Target: DNA replication/recombination mediator RecO N-terminal domain-containing protein, from an uncultured bacterium; its sequence, which may be one domain of the protein, is MFSFNAIVLKKIQVKDSKNIISLFSKDYWKISVWMKESKNRSPVDIGNIYNFSSKHENWINSIDSYKSQIVIDSSSLWFKEINNILKICAYFEKVLPNWMLFESIFSDYSESIPYLQQMEYNDMIYHLFILRFTKKLWVAKMPSDYSCKNLKKLFSIIETYPMDTIIKIQWISLADFKEIETFNYETLYNYIH
The starting design, a minibinder of 63 residues, is MKKVYRPISENDESYFYNAKLIEFYDLNDVYEAYDEDGRRIYAFKFEDDNGPYYQIYYIDEED

Folding the sequences together gives this model.
């Protein structure tokens, strides 16, 4: 019996009470698996982290059991903030290569969840995470010479400290944050299209 | 009054109707719609190679 922690990225219901579930595993890789629905358990949801169990370590194609590790508390959020969480999962699905390990990105997401759950920090931590995520994957390119100094400075250090530390950076003004948002949008748009 | 979002694990367009696009983002659209019981929902519509998939929430009012 093999156990692993994973983020649920996508869930597609198929007829006959089965789900196809896309998972971003901490210690395995991004996989798609079958899971039967059960009346006796809460279903898995996108963005949550579960400990999954399977009999097949080398070629995991189905899940035998699961246990909640981190369940996102969205009770204080508005639909935009919920959308930010769902977009992270969609970007994980679209951007992460299959059959590769990204343990540090998994940990960055996990560390970001306490802030993603808070109305006042959600949008800030989302964009800091995206900047870090895209830099770690070499999707983001060096900001142009015309970019503000604080974006260039943030880009240079975004991988250096834990997410708890990056969220506390005080030299980022509202105007700087708007430039970070634009940079992240353009980075991901250009990569996906 | 405080709005509370509760996720619903539905992935089928037949679950909701009278959908109205209220927001569009770079990866997804957001629809306001109603379920079979007439309750308001928000459907976050994403798409991949296998077609659309949804994460659905509804708003509960607090007294």
């Amino acid at each position: 019996m093999f156990s692993f922690n994973a983020i649920v990225l996508k869930k597609i219901q198929v007829k006959d009470s089965k789900n196809i579930i896309s998972l971003f595993s901490k210690d395995y890789w991004k996989i798609s698996v079958w899971m039967k629905e059960s009346k006796n358990r809460s279903p898995v949801d996108i963005g949550n982290i579960y400990n999954f169990s399977s009999k097949h370590e080398n070629w995991i194609n189905s899940i035998d059991s699961y246990k909640s590790q981190i369940v996102i508390d969205s009770s204080s959020l508005w639909f935009k903030e919920i959308n930010n969480i769902l977009k992270i999962c969609a970007y994980f699905e679209k951007v992460l290569p299959n059959w590769m390990l990204f343990e540090s990105i998994f940990s960055d997401y996990s560390e970001s969840i306490p802030y993603l759950q808070q109305m006042e920090y959600n949008d800030m931590i989302y964009h800091l995470f995206i900047l870090r995520f895209t830099k770690k994957l070499w999707v983001a390119k060096m900001p142009s010479d015309y970019s503000c100094k604080n974006l260039k400075k943030l880009f240079s250090i975004i991988e250096t400290y834990p997410m708890d530390t990056i969220i506390k950076i005080q030299w980022i003004s509202l105007a700087d944050f708007k430039e970070i948002e634009t940079f992240n949008y353009e980075t991901l748009y250009n990569y996906i299209h | 009054m405080k709005k509370v979002y509760r996720p619903i694990s539905e992935n089928d367009e037949s679950y909701f109707y009278n959908a109205k696009l209220i927001e569009f983002y770079d990866l997804n659209d957001v629809y306001e719609a109603y379920d079979e019981d007439g309750r308001r929902i928000y459907a976050f519509k994403f798409e991949d190679d296998n077609g659309p998939y949804y994460q659905i929430y509804y708003i509960d009012e607090e007294d």
A prediction model produced both the structures and the outcomes described here; none of them was measured.

The first mutant carries F to H at position 46, in strand 4 of the binder. The starting design serves as the first incumbent, the best design so far, and its F46 rests against L86 and A90 on a target helix. The mutant comes out behind in the prediction, so the incumbent stays. H46 has no reliably modelled position, and its contacts cannot be read. A likely reason is polarity: histidine is still aromatic, but it is less at ease than phenylalanine against leucine and alanine.

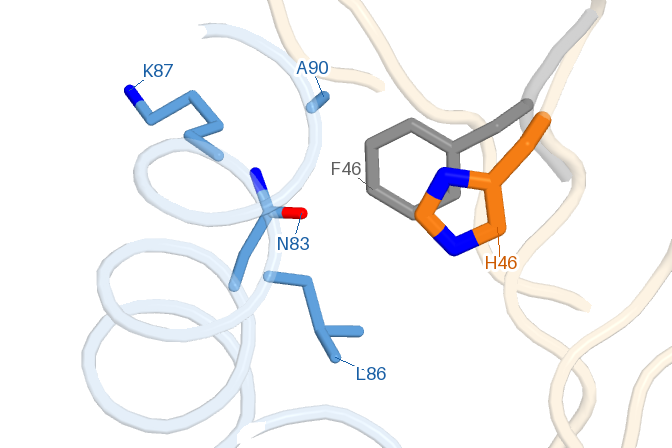
Close-up of F to H at position 46, with the old side chain in gray, the new one in orange and target residues N83, L86, K87 and A90 in blue. These views use one predicted model apiece and draw its polar contacts as dashes; the text follows the consensus of the predictions, so the two can differ.

The next mutant has Q to E at position 55, in strand 5. In the incumbent, Q55 lies against the target's I46 and L86. This change is predicted to be strongly deleterious and is not kept. The model gives E55 no trustworthy placement. Glutamate is nearly the same size as glutamine, so the added negative charge beside two hydrophobic residues is the probable problem.

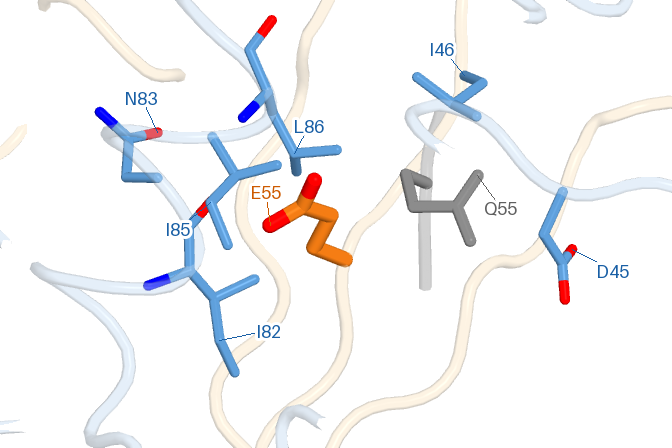
Close-up of Q to E at position 55, the variant laid onto the earlier design's pose, with target residues D45, I46, I82, N83, I85 and L86.

At position 11, in a binder loop, N is changed to T. N11 sits at the edge of the interface, with only marginal contact to the target's K11, I12 and Q13. The change is predicted to be neutral, and the incumbent is retained. T11 keeps just a slight touch on I12. Both side chains are small, polar and uncharged, which may be why the swap matters so little.

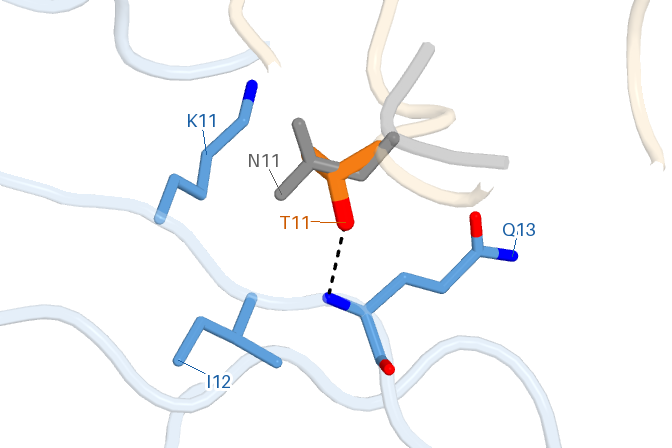
Close-up of N to T at position 11, with target residues K11, I12 and Q13.

Position 46 is changed again, this time from F to D. The residue replaced is the same phenylalanine, seated against the target's L86 and A90. The mutant falls far behind in the prediction and is dropped. No dependable contacts can be assigned to D46. Aspartate is small and negatively charged, so it presumably cannot replace the hydrophobic contact that the phenylalanine ring makes with leucine and alanine.

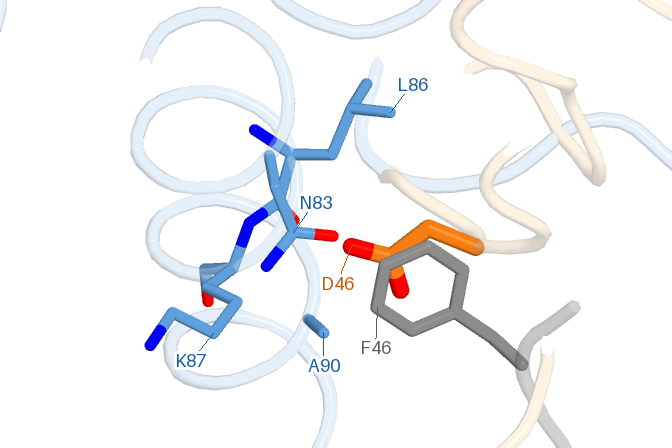
Close-up of F to D at position 46, the variant laid onto the earlier design's pose, with target residues N83, L86, K87 and A90.

Two residues away in strand 4, F44 becomes M. In the incumbent, F44 spans a broad patch of the target, touching F79, I82, N83 and L86. The mutant comes out behind in the prediction, leaving the incumbent in place. M44 is not confidently positioned. Methionine is hydrophobic too, so greasiness alone does not seem to be enough; the loss of the flat aromatic ring is a plausible cause.

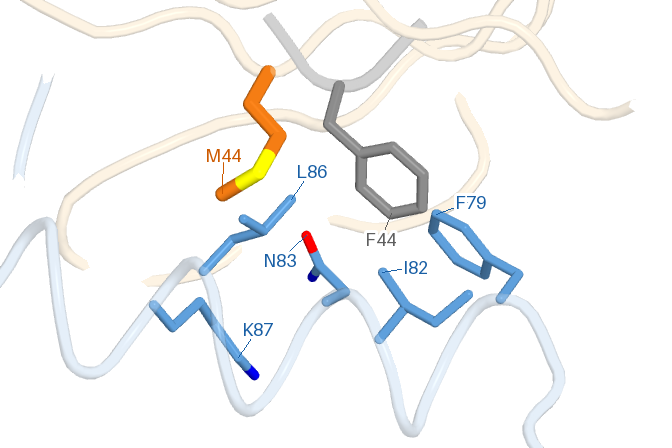
Close-up of F to M at position 44, with target residues F79, I82, N83, L86 and K87.

The change F to K at position 24 falls in strand 2, where the phenylalanine has no steady contact with the target. It is predicted to be beneficial, and the mutant becomes the new incumbent. K24 has no steady target contact either, so the contacts do not explain the gain. One can say only that, in the model, this position does not need a large hydrophobic side chain.

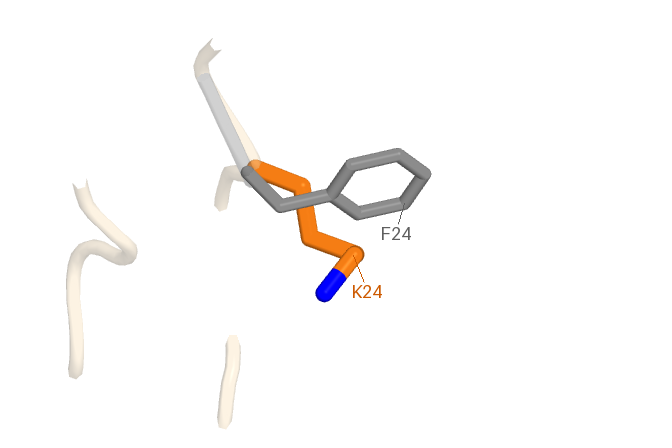
Close-up of F to K at position 24, where no target residue is close enough to be drawn.

With K24 now in the incumbent, position 46 is changed from F to Y. The phenylalanine still lies on the target's L86 and A90. This mutant comes out behind in the prediction and is set aside. Y46 has no confident placement. Tyrosine keeps the aromatic ring and adds a hydroxyl, so the extra polarity is the likely fault. The same reading fits histidine and aspartate, which also bring polarity to this spot.

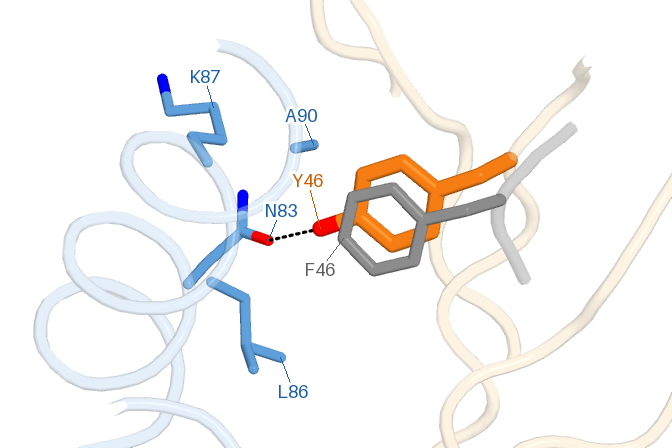
Close-up of F to Y at position 46, with target residues N83, L86, K87 and A90.

Y to P at position 42 alters the start of strand 4, where Y42 leans on the target's F79. The change is predicted to be deleterious, and the incumbent is unchanged. No contacts can be read with confidence for P42. Proline has no aromatic ring to set against F79, which may account for the loss.

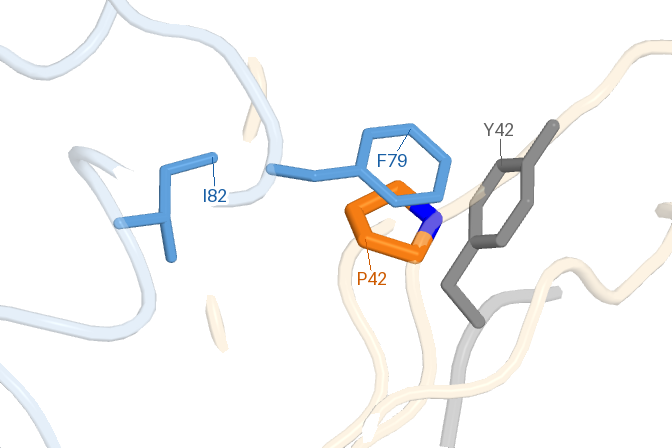
Close-up of Y to P at position 42, with target residues F79 and I82.

At the very start of the chain, M1 becomes R. The methionine touches the target's W78. The mutant is predicted to be neutral, about level with the incumbent, which is kept. R1 holds no steady contact with the target, while the binder's E23 newly reaches F79. The contact between M1 and W78 therefore appears dispensable, though the new E23 contact may offset part of its loss.

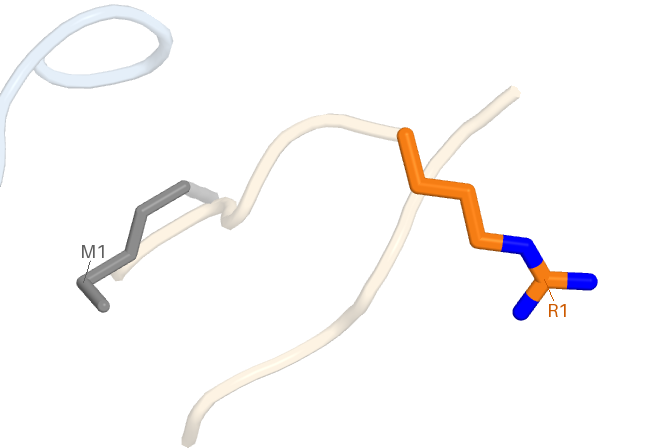
Close-up of M to R at position 1, the old binder laid onto the new pose, where no target residue is close enough to be drawn.

Three changes come together in the next mutant: E to D at position 10, I to Y at position 22, and L to D at position 27. In the incumbent, E10 only grazes the target's Q13, I22 rests on F79, and L27 lies against K87 and Y91. The triple mutant comes out ahead in the prediction and becomes the incumbent. D10 still grazes Q13 and Y22 still covers F79. D27 forms a salt bridge with K87 and a hydrogen bond to Y91, and also touches Y185. Elsewhere, F46 gains contact with K87, while D26 gives up its own salt bridge to that lysine. The opposite charges of D27 and K87 offer a sensible reason for the gain, but the three changes are not separated, so none can be credited alone.

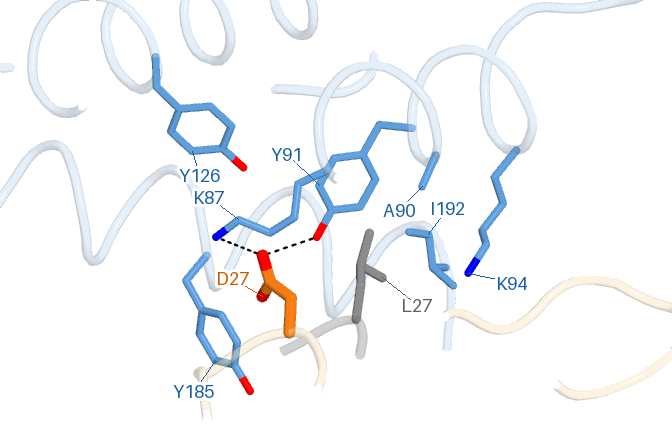
Close-up of L to D at position 27, with target residues K87, A90, Y91, K94, Y126, Y185 and I192.

K to H at position 2 comes next, in strand 1. K2 lies against the target's S75. The change is predicted to be deleterious, so the triple mutant remains the incumbent. H2 makes no steady contact with the target. Histidine is shorter than lysine, and the lost touch on S75 may explain the drop.

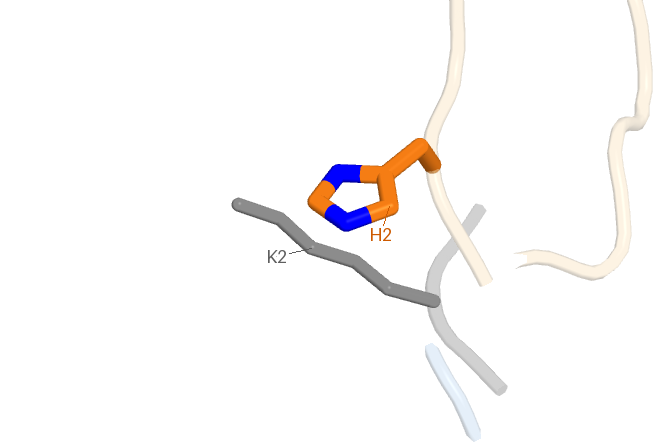
Close-up of K to H at position 2, the old binder laid onto the new pose, where no target residue is close enough to be drawn.

Another triple mutant combines Y to R at position 5, Y to N at position 25, and I to V at position 59. In the incumbent, Y5 touches the target's S74 and I82, and its side chain hydrogen-bonds to the backbone of L77. Y25 packs against K80 and N83, and its side chain hydrogen-bonds to the backbone of K80. I59 covers F79. The mutant falls far behind in the prediction and is discarded. None of the three new residues is reliably placed. Two aromatic rings are lost at once, a likely source of harm, but the result cannot be divided among the changes.

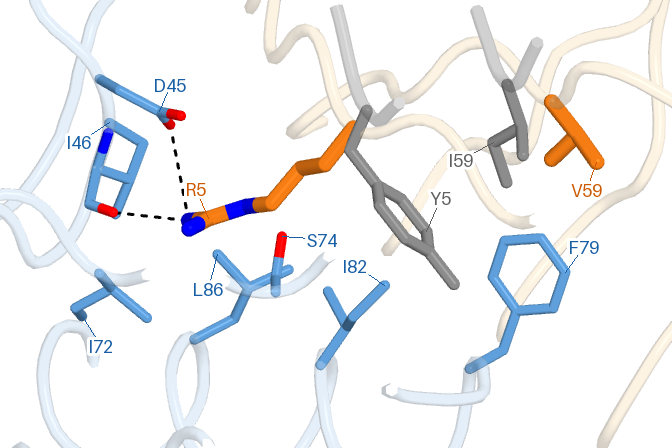
Close-up of Y to R at position 5 and I to V at position 59, with target residues D45, I46, I72, S74, F79, I82 and L86.

Y to V at position 25 is a single change in the loop after strand 2. The tyrosine it replaces packs against the target's K80 and N83 and hydrogen-bonds to the backbone of K80. The mutant is predicted to be strongly deleterious, and the incumbent holds. V25 has no dependable position in the model. Valine is smaller and has no hydroxyl, so it cannot form the side-chain hydrogen bond to K80 that tyrosine makes.

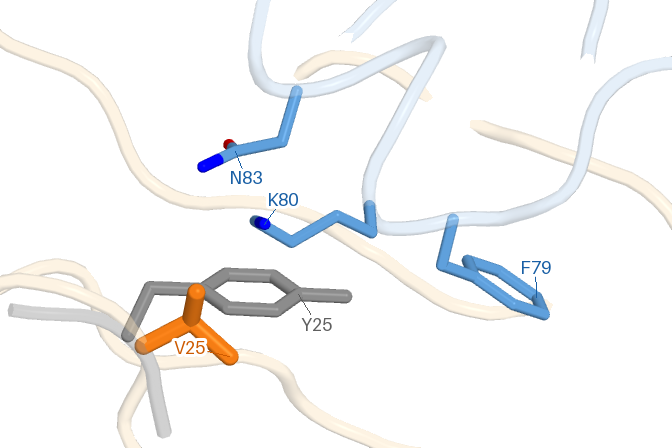
Close-up of Y to V at position 25, the variant laid onto the earlier design's pose, with target residues F79, K80 and N83.

Position 5 is now changed alone, from Y to F. Y5 sits in strand 1 against the target's S74 and I82, with its side chain hydrogen-bonded to the backbone of L77. The mutant comes out ahead in the prediction and takes over as the incumbent. F5 gives up that hydrogen bond and the touch on S74, keeps I82, and gains W78 and F79; I59 also reaches W78. A less polar ring probably suits these hydrophobic neighbors better, enough to outweigh the lost hydrogen bond.

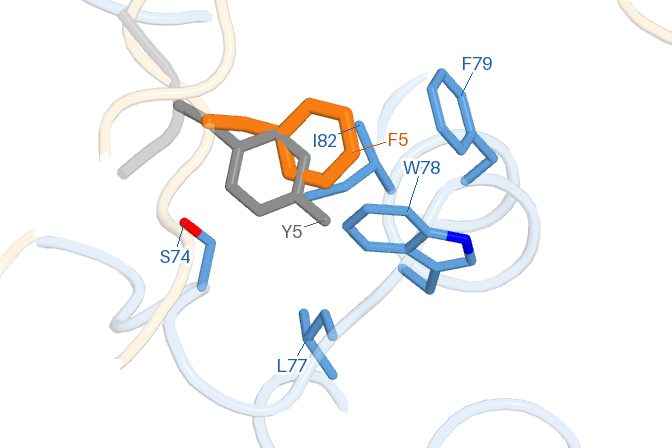
Close-up of Y to F at position 5, with target residues S74, L77, W78, F79 and I82.

The next mutant joins F to L at position 5, Y to E at position 22, and F to L at position 44. In the incumbent, F5 packs on the target's W78, F79 and I82, Y22 on F79, and F44 on F79, I82, N83 and L86. This combination is predicted to be strongly deleterious and is not carried forward. All three replacements lack a confident placement. Each change removes an aromatic ring from around F79, which fits the large loss, though their shares cannot be told apart.

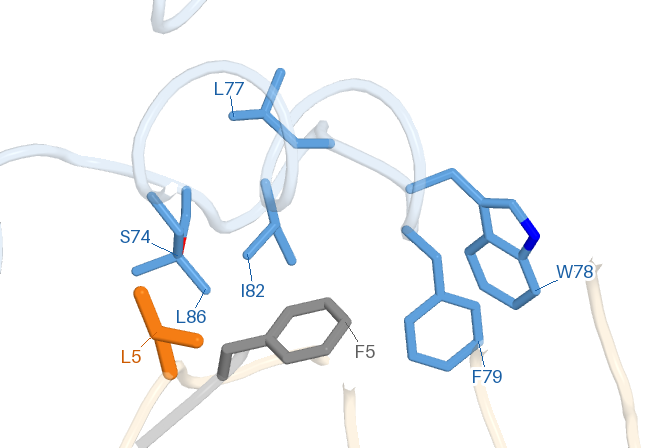
Close-up of F to L at position 5, with target residues S74, L77, W78, F79, I82 and L86.

Here K to M at position 3, E to D at position 47, and Y to F at position 57 are made together. K3 touches the target's W78, the backbone of E47 hydrogen-bonds to K94, and Y57 both packs on and hydrogen-bonds to D45. The mutant falls far behind in the prediction, and the incumbent survives. No new contacts can be read reliably. Phenylalanine has no hydroxyl with which to hydrogen-bond to D45, a possible contributor, but nothing here isolates it from the other two changes.

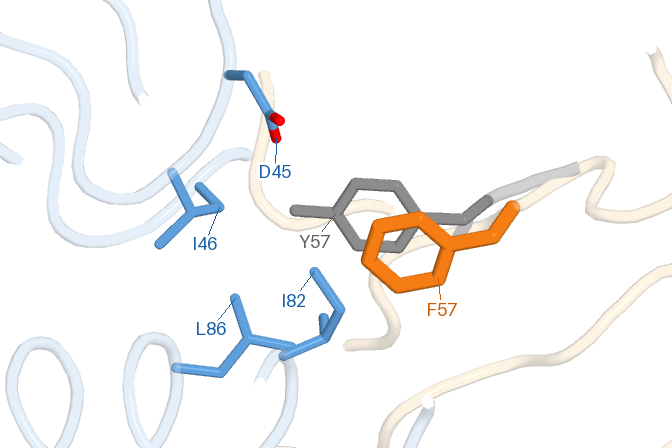
Close-up of Y to F at position 57, the variant laid onto the earlier design's pose, with target residues D45, I46, I82 and L86.

N to P at position 11, Y to A at position 25, and Y to R at position 54 form another triple. The backbone of N11 hydrogen-bonds to the target's Q13. Y25 packs on F79, K80 and N83, with its side chain hydrogen-bonded to the backbone of K80, and Y54 has only faint contact with K11. The mutant is predicted to be strongly deleterious and is rejected. The new residues have no trustworthy positions. Alanine is far too small to replace the tyrosine's contacts, which may explain much of the loss, since valine at position 25 also does great harm by itself.

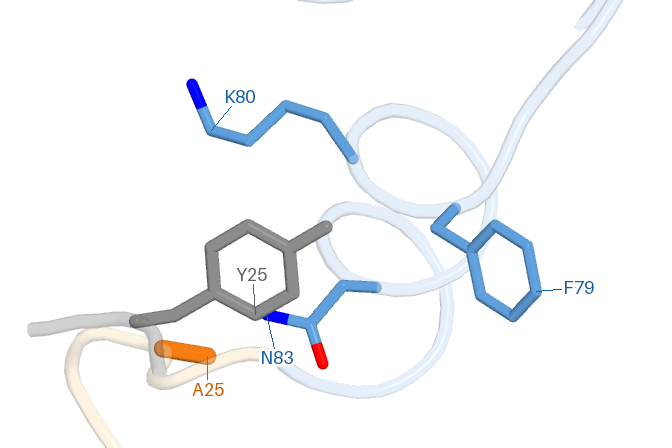
Close-up of Y to A at position 25, the variant laid onto the earlier design's pose, with target residues F79, K80 and N83.

Y to N at position 25 is tried as a single change. The incumbent's tyrosine makes the same contacts with F79, K80 and N83, including the hydrogen bond to the backbone of K80. The mutant comes out far behind in the prediction, and the incumbent stands. N25 retains only a weak touch on N83. Contacts also vanish in strand 1: K2 leaves S75, while K3 and F5 leave W78. Asparagine is polar like tyrosine but small and not aromatic, so polarity alone evidently does not make up for the missing ring.

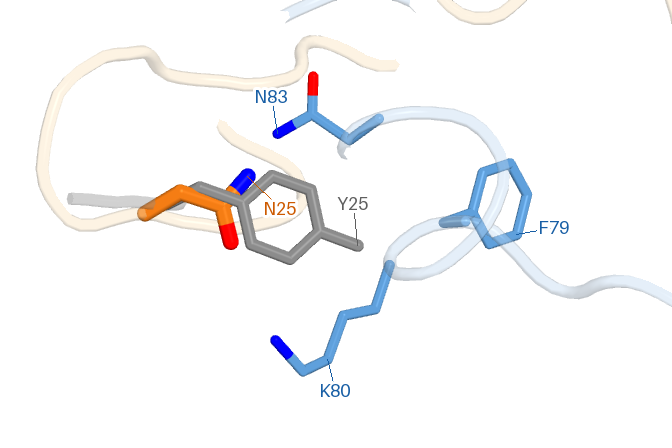
Close-up of Y to N at position 25, with target residues F79, K80 and N83.

The best design overall is the incumbent left standing, which differs from the start by E10D, Y5F, I22Y, F24K and L27D. It is predicted to be far better than the starting design, with a confidently modelled interface: MKKVFRPISDNDESYFYNAKLYEKYDDNDVYEAYDEDGRRIYAFKFEDDNGPYYQIYYIDEED

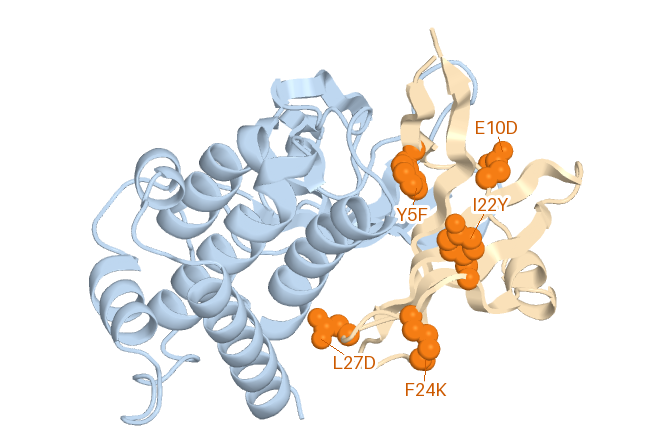
The whole final complex, target in pale blue and binder in pale orange, with the side chains that differ from the start shown as orange spheres.

What the predictions favor on this target is an aromatic cluster around F79, bordered by a few well-placed polar contacts. Position 25 wants a tyrosine, which combines a large ring with a hydrogen bond to the backbone of K80; valine and asparagine each cost a great deal alone. Position 44 wants phenylalanine over methionine, and position 46 wants phenylalanine without added polarity, since tyrosine, histidine and aspartate all fall short against L86 and A90. At position 5, phenylalanine is favored over tyrosine beside W78, F79 and I82. Arginine and leucine there appear only within losing combinations, so their own effects remain open. An aromatic residue at position 22 is consistent with the results but never tested alone, while at position 42 tyrosine is favored over proline.

Around this cluster, charge helps only where it finds a partner. The final model pairs D27 with K87 and D48 with K10, although D27 arrived with two other changes and position 48 was never varied. Position 55 favors neutral glutamine over glutamate beside I46 and L86, and position 2 favors lysine over histidine. Positions 1 and 11 tolerate the single swaps tried there, and position 24 accepts lysine away from the target. The things to avoid are negative charge against the hydrophobic helix surface and the loss of rings that cover F79 and its neighbors.